The starting design was a 93-residue minibinder directed at UDP-4-amino-4,6-dideoxy-N-acetyl-beta-L-altrosamine N-acetyltransferase from Helicobacter pylori.

Target sequence: PNTALWMYSAFISLKTHLQFIEDLKNSPSHHYFLFKEEGVYLGVGSITKINFFHKHGYLGIYKNPFLKNGGETILKALECIAFEEFQLHSLHLEVMENNFKAIAFYEKNHYELEGRLKGFISKDKEFIDVLLYYKDKKKYNGQSALKF

Starting design: MVEYLDVIPKDPELAEEFADYLEENHPAPDDPDVAHGPLPMVQFEYRGVPVTVMVVRPDPDHPAVFAVTDDDGRPLDDDELRDLLEDVRRRDR

Computed backbone of the complex, before any changes:
Amino acid sequence: PNTALWMYSAFISLKTHLQFIEDLKNSPSHHYFLFKEEGVYLGVGSITKINFFHKHGYLGIYKNPFLKNGGETILKALECIAFEEFQLHSLHLEVMENNFKAIAFYEKNHYELEGRLKGFISKDKEFIDVLLYYKDKKKYNGQSALKF
Amino acid sequence: MVEYLDVIPKDPELAEEFADYLEENHPAPDDPDVAHGPLPMVQFEYRGVPVTVMVVRPDPDHPAVFAVTDDDGRPLDDDELRDLLEDVRRRDR
């Protein structure tokens, strides 16, 4: 199998892992990941606007619409990458105020409301607020993180 | 076990063209996971192998497009994706 494209082995050497970490320090501030579980594409996750000095980034989740579940799996994988591989201190996200499912999803996963951008989105001749949520590393449970 | 592949968005102009094609010809399902929206994804045949093309819109004006072969997850490069776009457009005429 093509191990260069998929990370599914505990055989990756310490030297390869250290080189991977060094390459991250020189990488762009936007990363997209395609997630797959048992032959099924779960979706795409992103960590963007990464600032490695201030140790923060923004997350995005784009779930396979034919799966009832999978968003939490993608979220947990993104948190593992962000807090363990990228060593970020906090993850942030924006959600429209009328997106009740997303609000419930992130609050269930211990994201906290940190702000509100008033009238930030123009849609159908109305203006919609955007909620700002975040999680810091102290609330991250690494014991449930994905194995690579 | 969850696996992942670090994917790189394709050329922005090509991404916009492919996203327009997909939204016109393969509109996303009507059930968004409204947190970040559904992942529009369509499988095509390219040179005898199945390829999945995916579109995300981190913001409405700047789509990002990804394409991989389904058998081994190899990312298509920009030339391959452009060739595929022209192929599918010809098939739809």
């Amino acid at each position: 199998p093509n191990t260069a494209l998929w990370m599914y082995s505990a055989f990756i050497s310490l030297k390869t892992h250290l080189q991977f970490i060094e390459d991250l320090k020189n990488s762009p501030s936007h990363h997209y990941f395609l997630f797959k579980e048992e032959g099924v594409y779960l979706g795409v996750g992103s960590i963007t606007k990464i600032n490695f000095f201030h140790k923060h980034g923004y997350l995005g989740i784009y779930k396979n619409p034919f799966l009832k579940n999978g968003g939490e799996t993608i979220l947990k994988a993104l948190e593992c990458i962000a807090f363990e591989e990228f060593q970020l201190h906090s993850l942030h996200l924006e959600v429209m105020e009328n997106n009740f499912k997303a609000i419930a999803f992130y609050e269930k996963n211990h994201y906290e409301l940190e702000g509100r951008l008033k009238g930030f989105i123009s849609k159908d001749k109305e203006f919609i607020d955007v909620l700002l949520y975040y999680k810091d590393k102290k609330k991250y449970n690494g014991q449930s993180a994905l194995k690579f | 076990m969850v696996e992942y592949l670090d994917v790189i968005p394709k050329d922005p102009e090509l991404a916009e063209e492919f996203a327009d094609y997909l939204e016109e010809n393969h509109p996303a399902p009507d059930d968004p996971d409204v947190a970040h929206g559904p992942l529009p994804m369509v499988q095509f045949e390219y040179r005898g192998v199945p390829v999945t093309v995916m579109v995300v819109r981190p913001d409405p004006d700047h789509p990002a497009v990804f394409a991989v072969t389904d058998d081994d997850g190899r990312p298509l490069d920009d030339d391959e994706l452009r060739d595929l776009l022209e192929d599918v457009r010809r098939r739809d005429r």

The binder's first strand paired with the target strand running from Y32 to K36, with binder Y4 resting among target M7, F33, F35, I81 and F148. A binder loop spanning positions 33 to 39 lay along target G60 to K63 and reached the helix bearing A102 and Y106. The binder's remaining strands covered target Y32, L34, Y41 and V44.

All structures and changes in binding described here were computed, not measured. Mutations always refer to the binder, and each design was compared with its parent, the best design up to that point.

## Design 1: H36Y and R57I

The H36Y, R57I variant showed reduced predicted binding. Binder H36 had lain against target G60, I61 and Y62 and hydrogen-bonded to Y106. Tyrosine kept I61 but otherwise turned to K63, G71 and F105, while the loop mutation R57I removed only a glancing contact with target Y62. The larger ring may have fitted poorly, though neither mutation was tested alone.

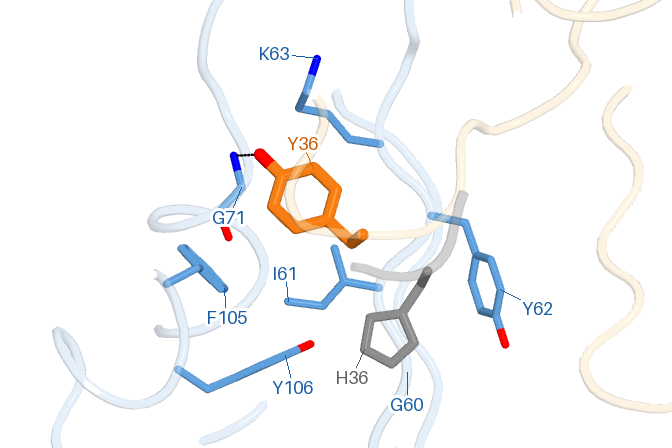
H36Y amid target G60 to K63, F105 and Y106, with the old side chain gray, the new one orange and target residues blue. In every panel, a dashed line is a polar contact in that particular model; the text goes by what most predictions agree on, which may be fewer bonds.

## Design 2: Y4E and A35R

With Y4E and A35R, the binder was predicted to be looser than its parent. Of the tyrosine's hydrophobic neighbors on the target, glutamate retained only F35. In the loop, R35 exchanged target A102 for F105. A short, acidic side chain probably suited the greasy site at position 4 poorly, but the arginine may also have contributed.

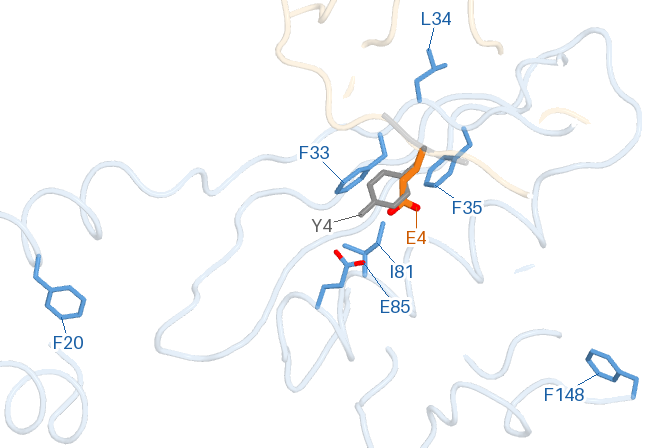
Y4E beside target F33, F35, I81, E85 and F148.

## Design 3: Y4R

Adopting Y4R was expected to leave the target more weakly held. Arginine still lay against target F33, F35 and I81 and formed a salt bridge with E85, but lost M7 and F148. Binder E3 and L5 also parted from target W6. In this parent, the new charge pair apparently did not repay the lost packing.

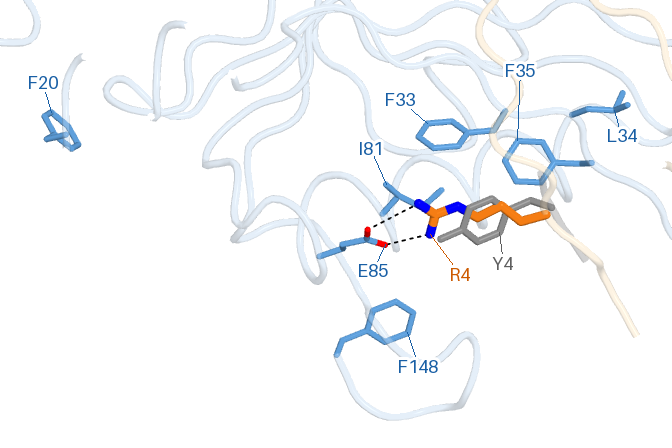
Y4R with target F33, F35, I81, E85 and F148.

## Design 4: L5F and P75V

L5F and P75V together gave what was likely a poorer binder, by prediction. Binder position 5 kept its backbone hydrogen bond to target L34, but the new ring rested against L34 where leucine had met target W6. Loop position 75 made no lasting contact either way, so the visible changes pointed to L5F without proving it responsible.

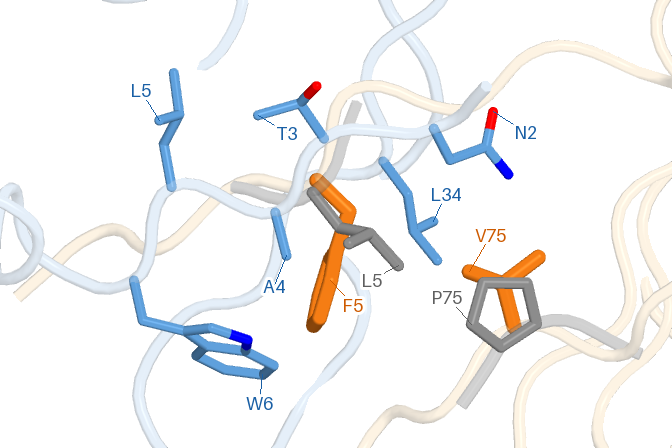
L5F and P75V, shown with target L5, W6 and L34.

## Design 5: V68W

The computed effect of V68W was strongly unfavorable. Valine, on the binder's fourth strand, had touched target L34. Tryptophan reached Y41 as well, but the binder moved on the target, and its L39 lost target G43 and V44. The indole was probably too bulky to fit without disturbing the surrounding interface.

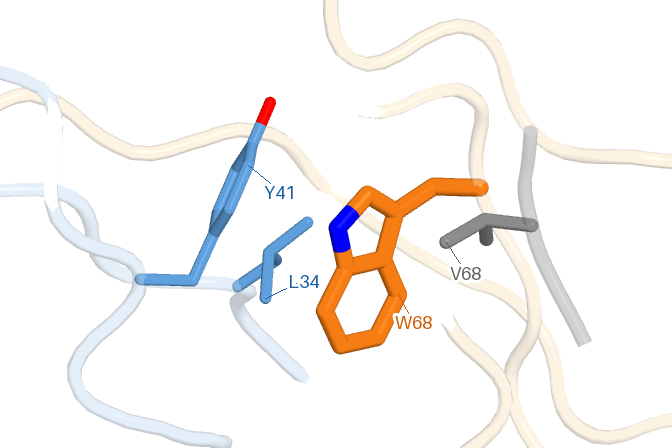
V68W next to target L34 and Y41.

## Design 6: M54Q

The M54Q variant showed greatly reduced binding in the prediction. Methionine on the binder's third strand had rested against target L34. Glutamine left it, contacting V44 and hydrogen-bonding to Y41 and the backbone of Y62. Burying an amide strips away its water, and the new bonds may not have covered that cost along with the lost hydrophobic contact.

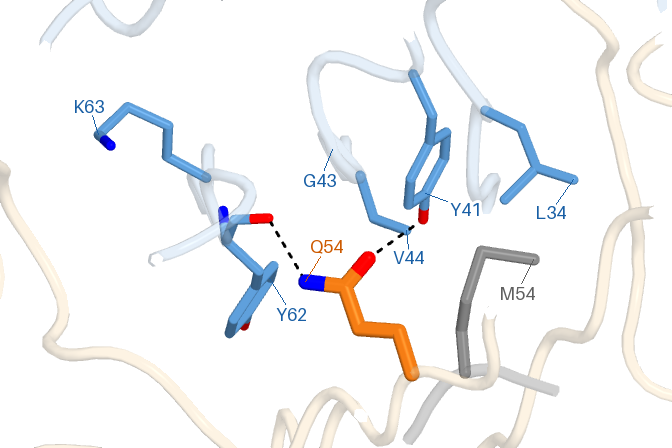
M54Q among target L34, Y41, V44 and Y62.

## Design 7: H36L

H36L yielded a binder predicted to be tighter than its parent. Leucine gave up the histidine's contacts with target G60 and Y62 and its hydrogen bond to Y106, settling against I61 and F105. That bond was therefore dispensable, and a compact nonpolar group plausibly suited these hydrophobic neighbors. H36L was carried forward.

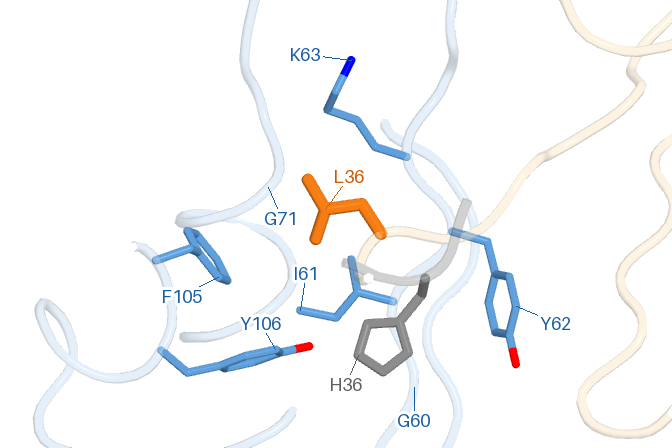
H36L with target I61, Y62, F105 and Y106.

## Design 8: M1W and E3D

With M1W and E3D adopted, the modelled hold on the target was much weaker. Binder M1 had met target Y8, whereas tryptophan only grazed K36 and E37. Aspartate kept the backbone bond to target K36 but traded W6 and Y8 for F11. The binder also repositioned, and its Y4 lost target M7, suggesting that the pair unsettled this end of the interface.

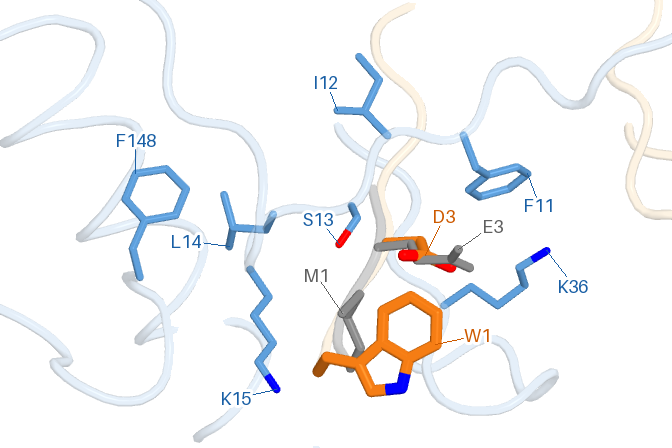
E3D and M1W, shown with target F11, K36 and F148.

## Design 9: Y4L

Y4L was modelled as a likely poorer binder than the parent. In that parent, the tyrosine hydrogen-bonded to target E85 and, through its backbone, to M7. Leucine contacted target F33, F35 and F148 but lost both bonds and no longer reached I81. Hydrophobicity alone seemed insufficient here.

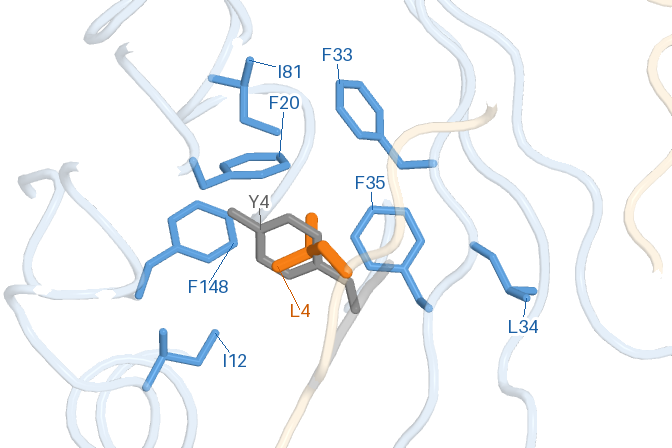
Y4L beside target F33, F35, I81 and F148.

## Design 10: L5F and D72L

For L5F with D72L, the predicted effect was strongly unfavorable. Phenylalanine again turned to target L34, leaving target L5 and W6. The backbone of binder loop position 72 lost its hydrogen bond to W6, and binder D70 lost its bond to target Y41. The drop exceeded that of the earlier L5F design, which hinted at a cost from D72L, although the parents differed.

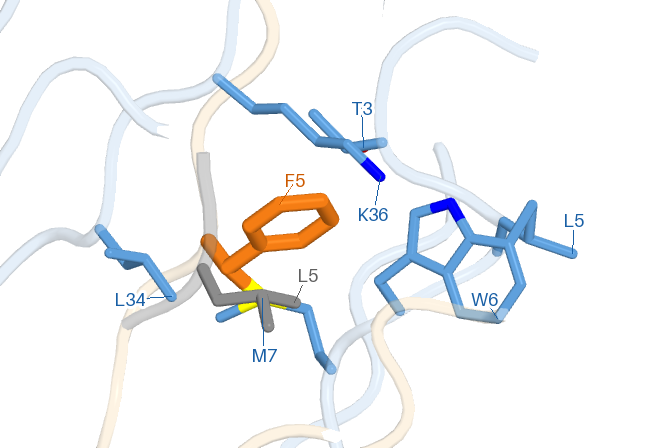
L5F with target L5, W6, M7 and L34.

## Design 11: Y4F and D6R

The Y4F, D6R variant showed reduced computed binding. Phenylalanine preserved contact with target F33, F35 and I81, but it had no hydroxyl for E85 and also lost M7. On the same strand, R6 exchanged a hydrogen bond to target H31 for one to S27 and reached L24. The result was consistent with a role for E85 without isolating it.

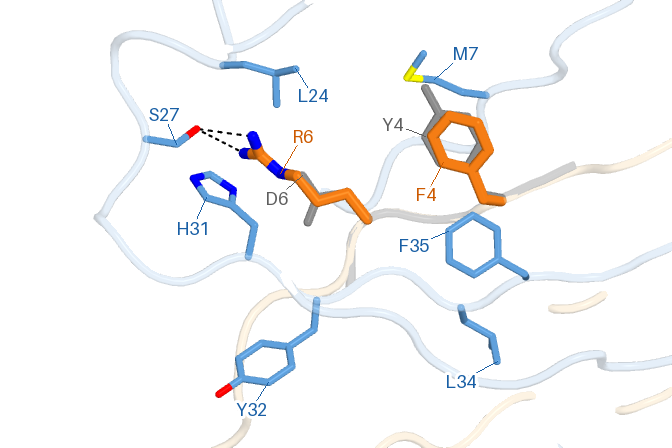
Y4F and D6R near target M7, L24, S27, H31 and F35.

## Design 12: V68S and D72Q

Combining V68S and D72Q produced a binder predicted to be much looser. Serine replaced the valine's nonpolar contacts with target L34 and Y41 by a hydrogen bond to Y41. Glutamine at binder position 72 lost the backbone bond to target W6, as leucine had. Either loss could have mattered.

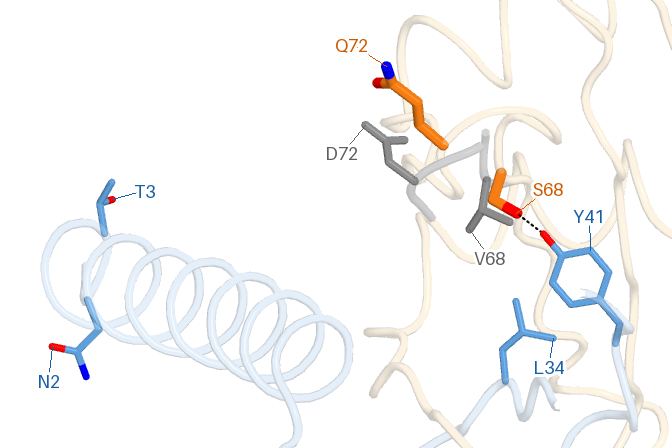
V68S and D72Q with target N2, T3, L34 and Y41.

## Design 13: V68A and R74Q

With V68A and R74Q in place, the target was expected to be held more weakly. Alanine only skimmed target L34 and Y41, and loop residue Q74 kept little of the arginine's contact with target N2. Binder D70 also lost its bond to Y41. Taken with the tryptophan and serine designs, this suggested that valine was about the size and polarity position 68 needed.

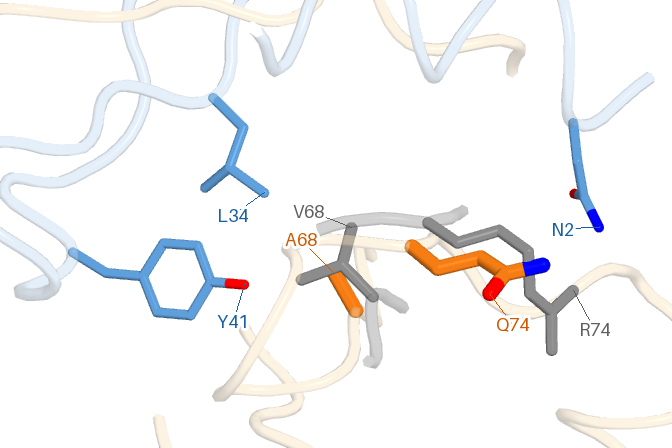
V68A and R74Q beside target N2, L34 and Y41.

## Design 14: L36V and D70W

L36V with D70W was likely a far poorer binder, according to the prediction. The shorter valine lost target F105 and made only slight contact with I61, A102 and Y106. Tryptophan at loop position 70 gave up the hydrogen bond to target Y41 and found no stable replacement. The binder slid to a different placement, perhaps because two separate supports weakened at once.

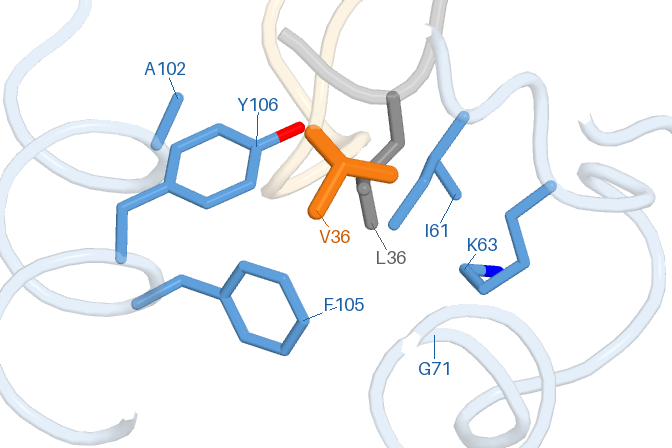
L36V with target I61, A102, F105 and Y106.

## Design 15: V7L and A35L

The predicted effect of V7L with A35L was favorable. Just beyond the binder's first strand, L7 kept the backbone bond to target Y32 and added side-chain contact with Y32 and L34. Binder L35 stayed against target A102, while binder Y4 switched from target M7 to I12 and L14. The larger nonpolar side chains may have filled spare room, though their separate shares were unknown. Both were carried forward.

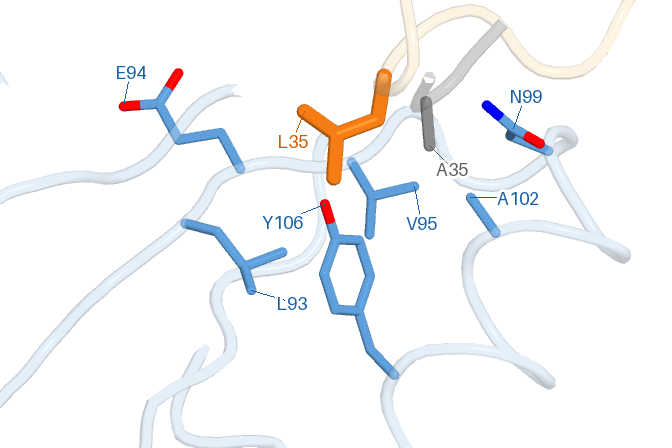
A35L near target V95, N99, A102 and Y106.

## Design 16: Y4R and L36S

The Y4R, L36S variant showed improved predicted binding. Arginine gave up target I12, L14 and H17, kept F33, F35 and I81, gained F148 and made a salt bridge with E85. Binder L36 had by now touched only target I61. Serine nestled along G60, I61 and Y62, with both its backbone and its hydroxyl bonding to the I61 backbone.

Y4R alone had lowered predicted binding in the starting design, so the gain could have come from the serine, the changed surroundings or the combination. Both mutations were carried forward.

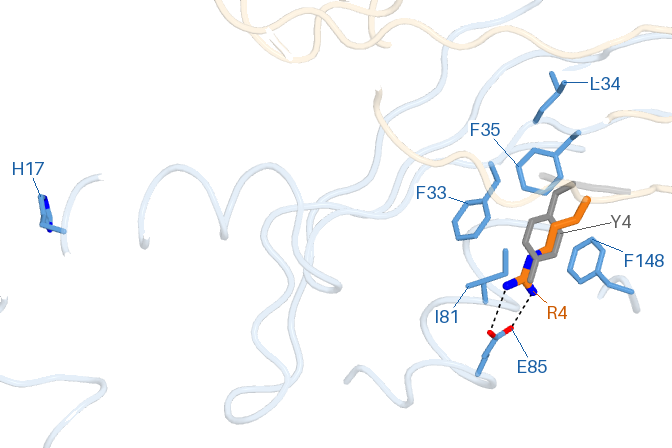
Y4R among target H17, F33, F35, I81, E85 and F148.

## Design 17: S36G and L39W

S36G and L39W resulted in a binder computed to be far looser than its parent. Glycine lost the bonds to target I61 and only brushed I61 and Y62. In the same loop, L39 had fitted among target G43, V44, Y62 and K63, whereas tryptophan retained only Y62. Added flexibility and excess bulk were both plausible causes.

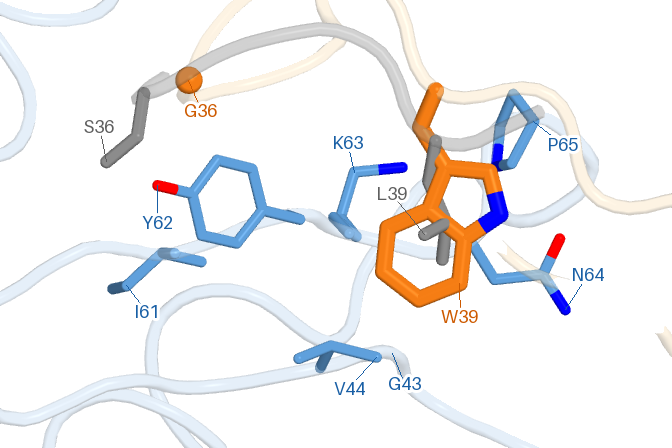
L39W and S36G with target G43, V44, I61, Y62 and K63.

## What the predictions favored

Design 16 was the best overall. It differed from the start by Y4R, V7L, A35L and H36S, and its predicted binding was far better, with a confidently modelled interface.

Final design: MVERLDLIPKDPELAEEFADYLEENHPAPDDPDVLSGPLPMVQFEYRGVPVTVMVVRPDPDHPAVFAVTDDDGRPLDDDELRDLLEDVRRRDR

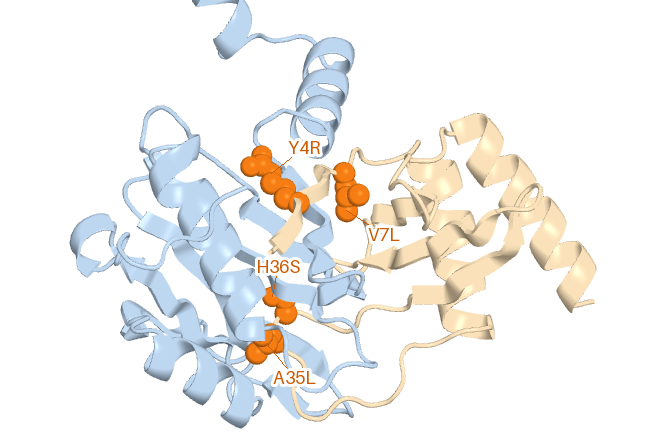
The final complex, with the target pale blue, the binder pale orange and the side chains that differ from the start as orange spheres.

The predictions favored a first strand paired with target Y32 to K36, with leucine at binder positions 5 and 7. Position 4 seemed to need a long side chain that could lie over target F33, F35 and I81 and offer a polar tip to E85. Tyrosine served, and arginine succeeded only alongside other mutations.

In the binder loop, the favored arrangement placed leucine 35 against target A102 and F105 and leucine 39 against G43, V44 and Y62. Position 36 accepted either leucine for nonpolar contact or serine for bonding to the target I61 backbone. On the binder's sheet, M54 and V68 were best left alone near target L34, as were D70, bonded to target Y41, and D72.

The predictions argued against polar replacements at binder positions 54 and 68, and against larger aromatic rings at 1, 5, 36, 39, 68 and 70, although most of these were tested only in pairs. Above all, they discouraged giving up well-fitted hydrophobic contact merely to gain a hydrogen bond or salt bridge.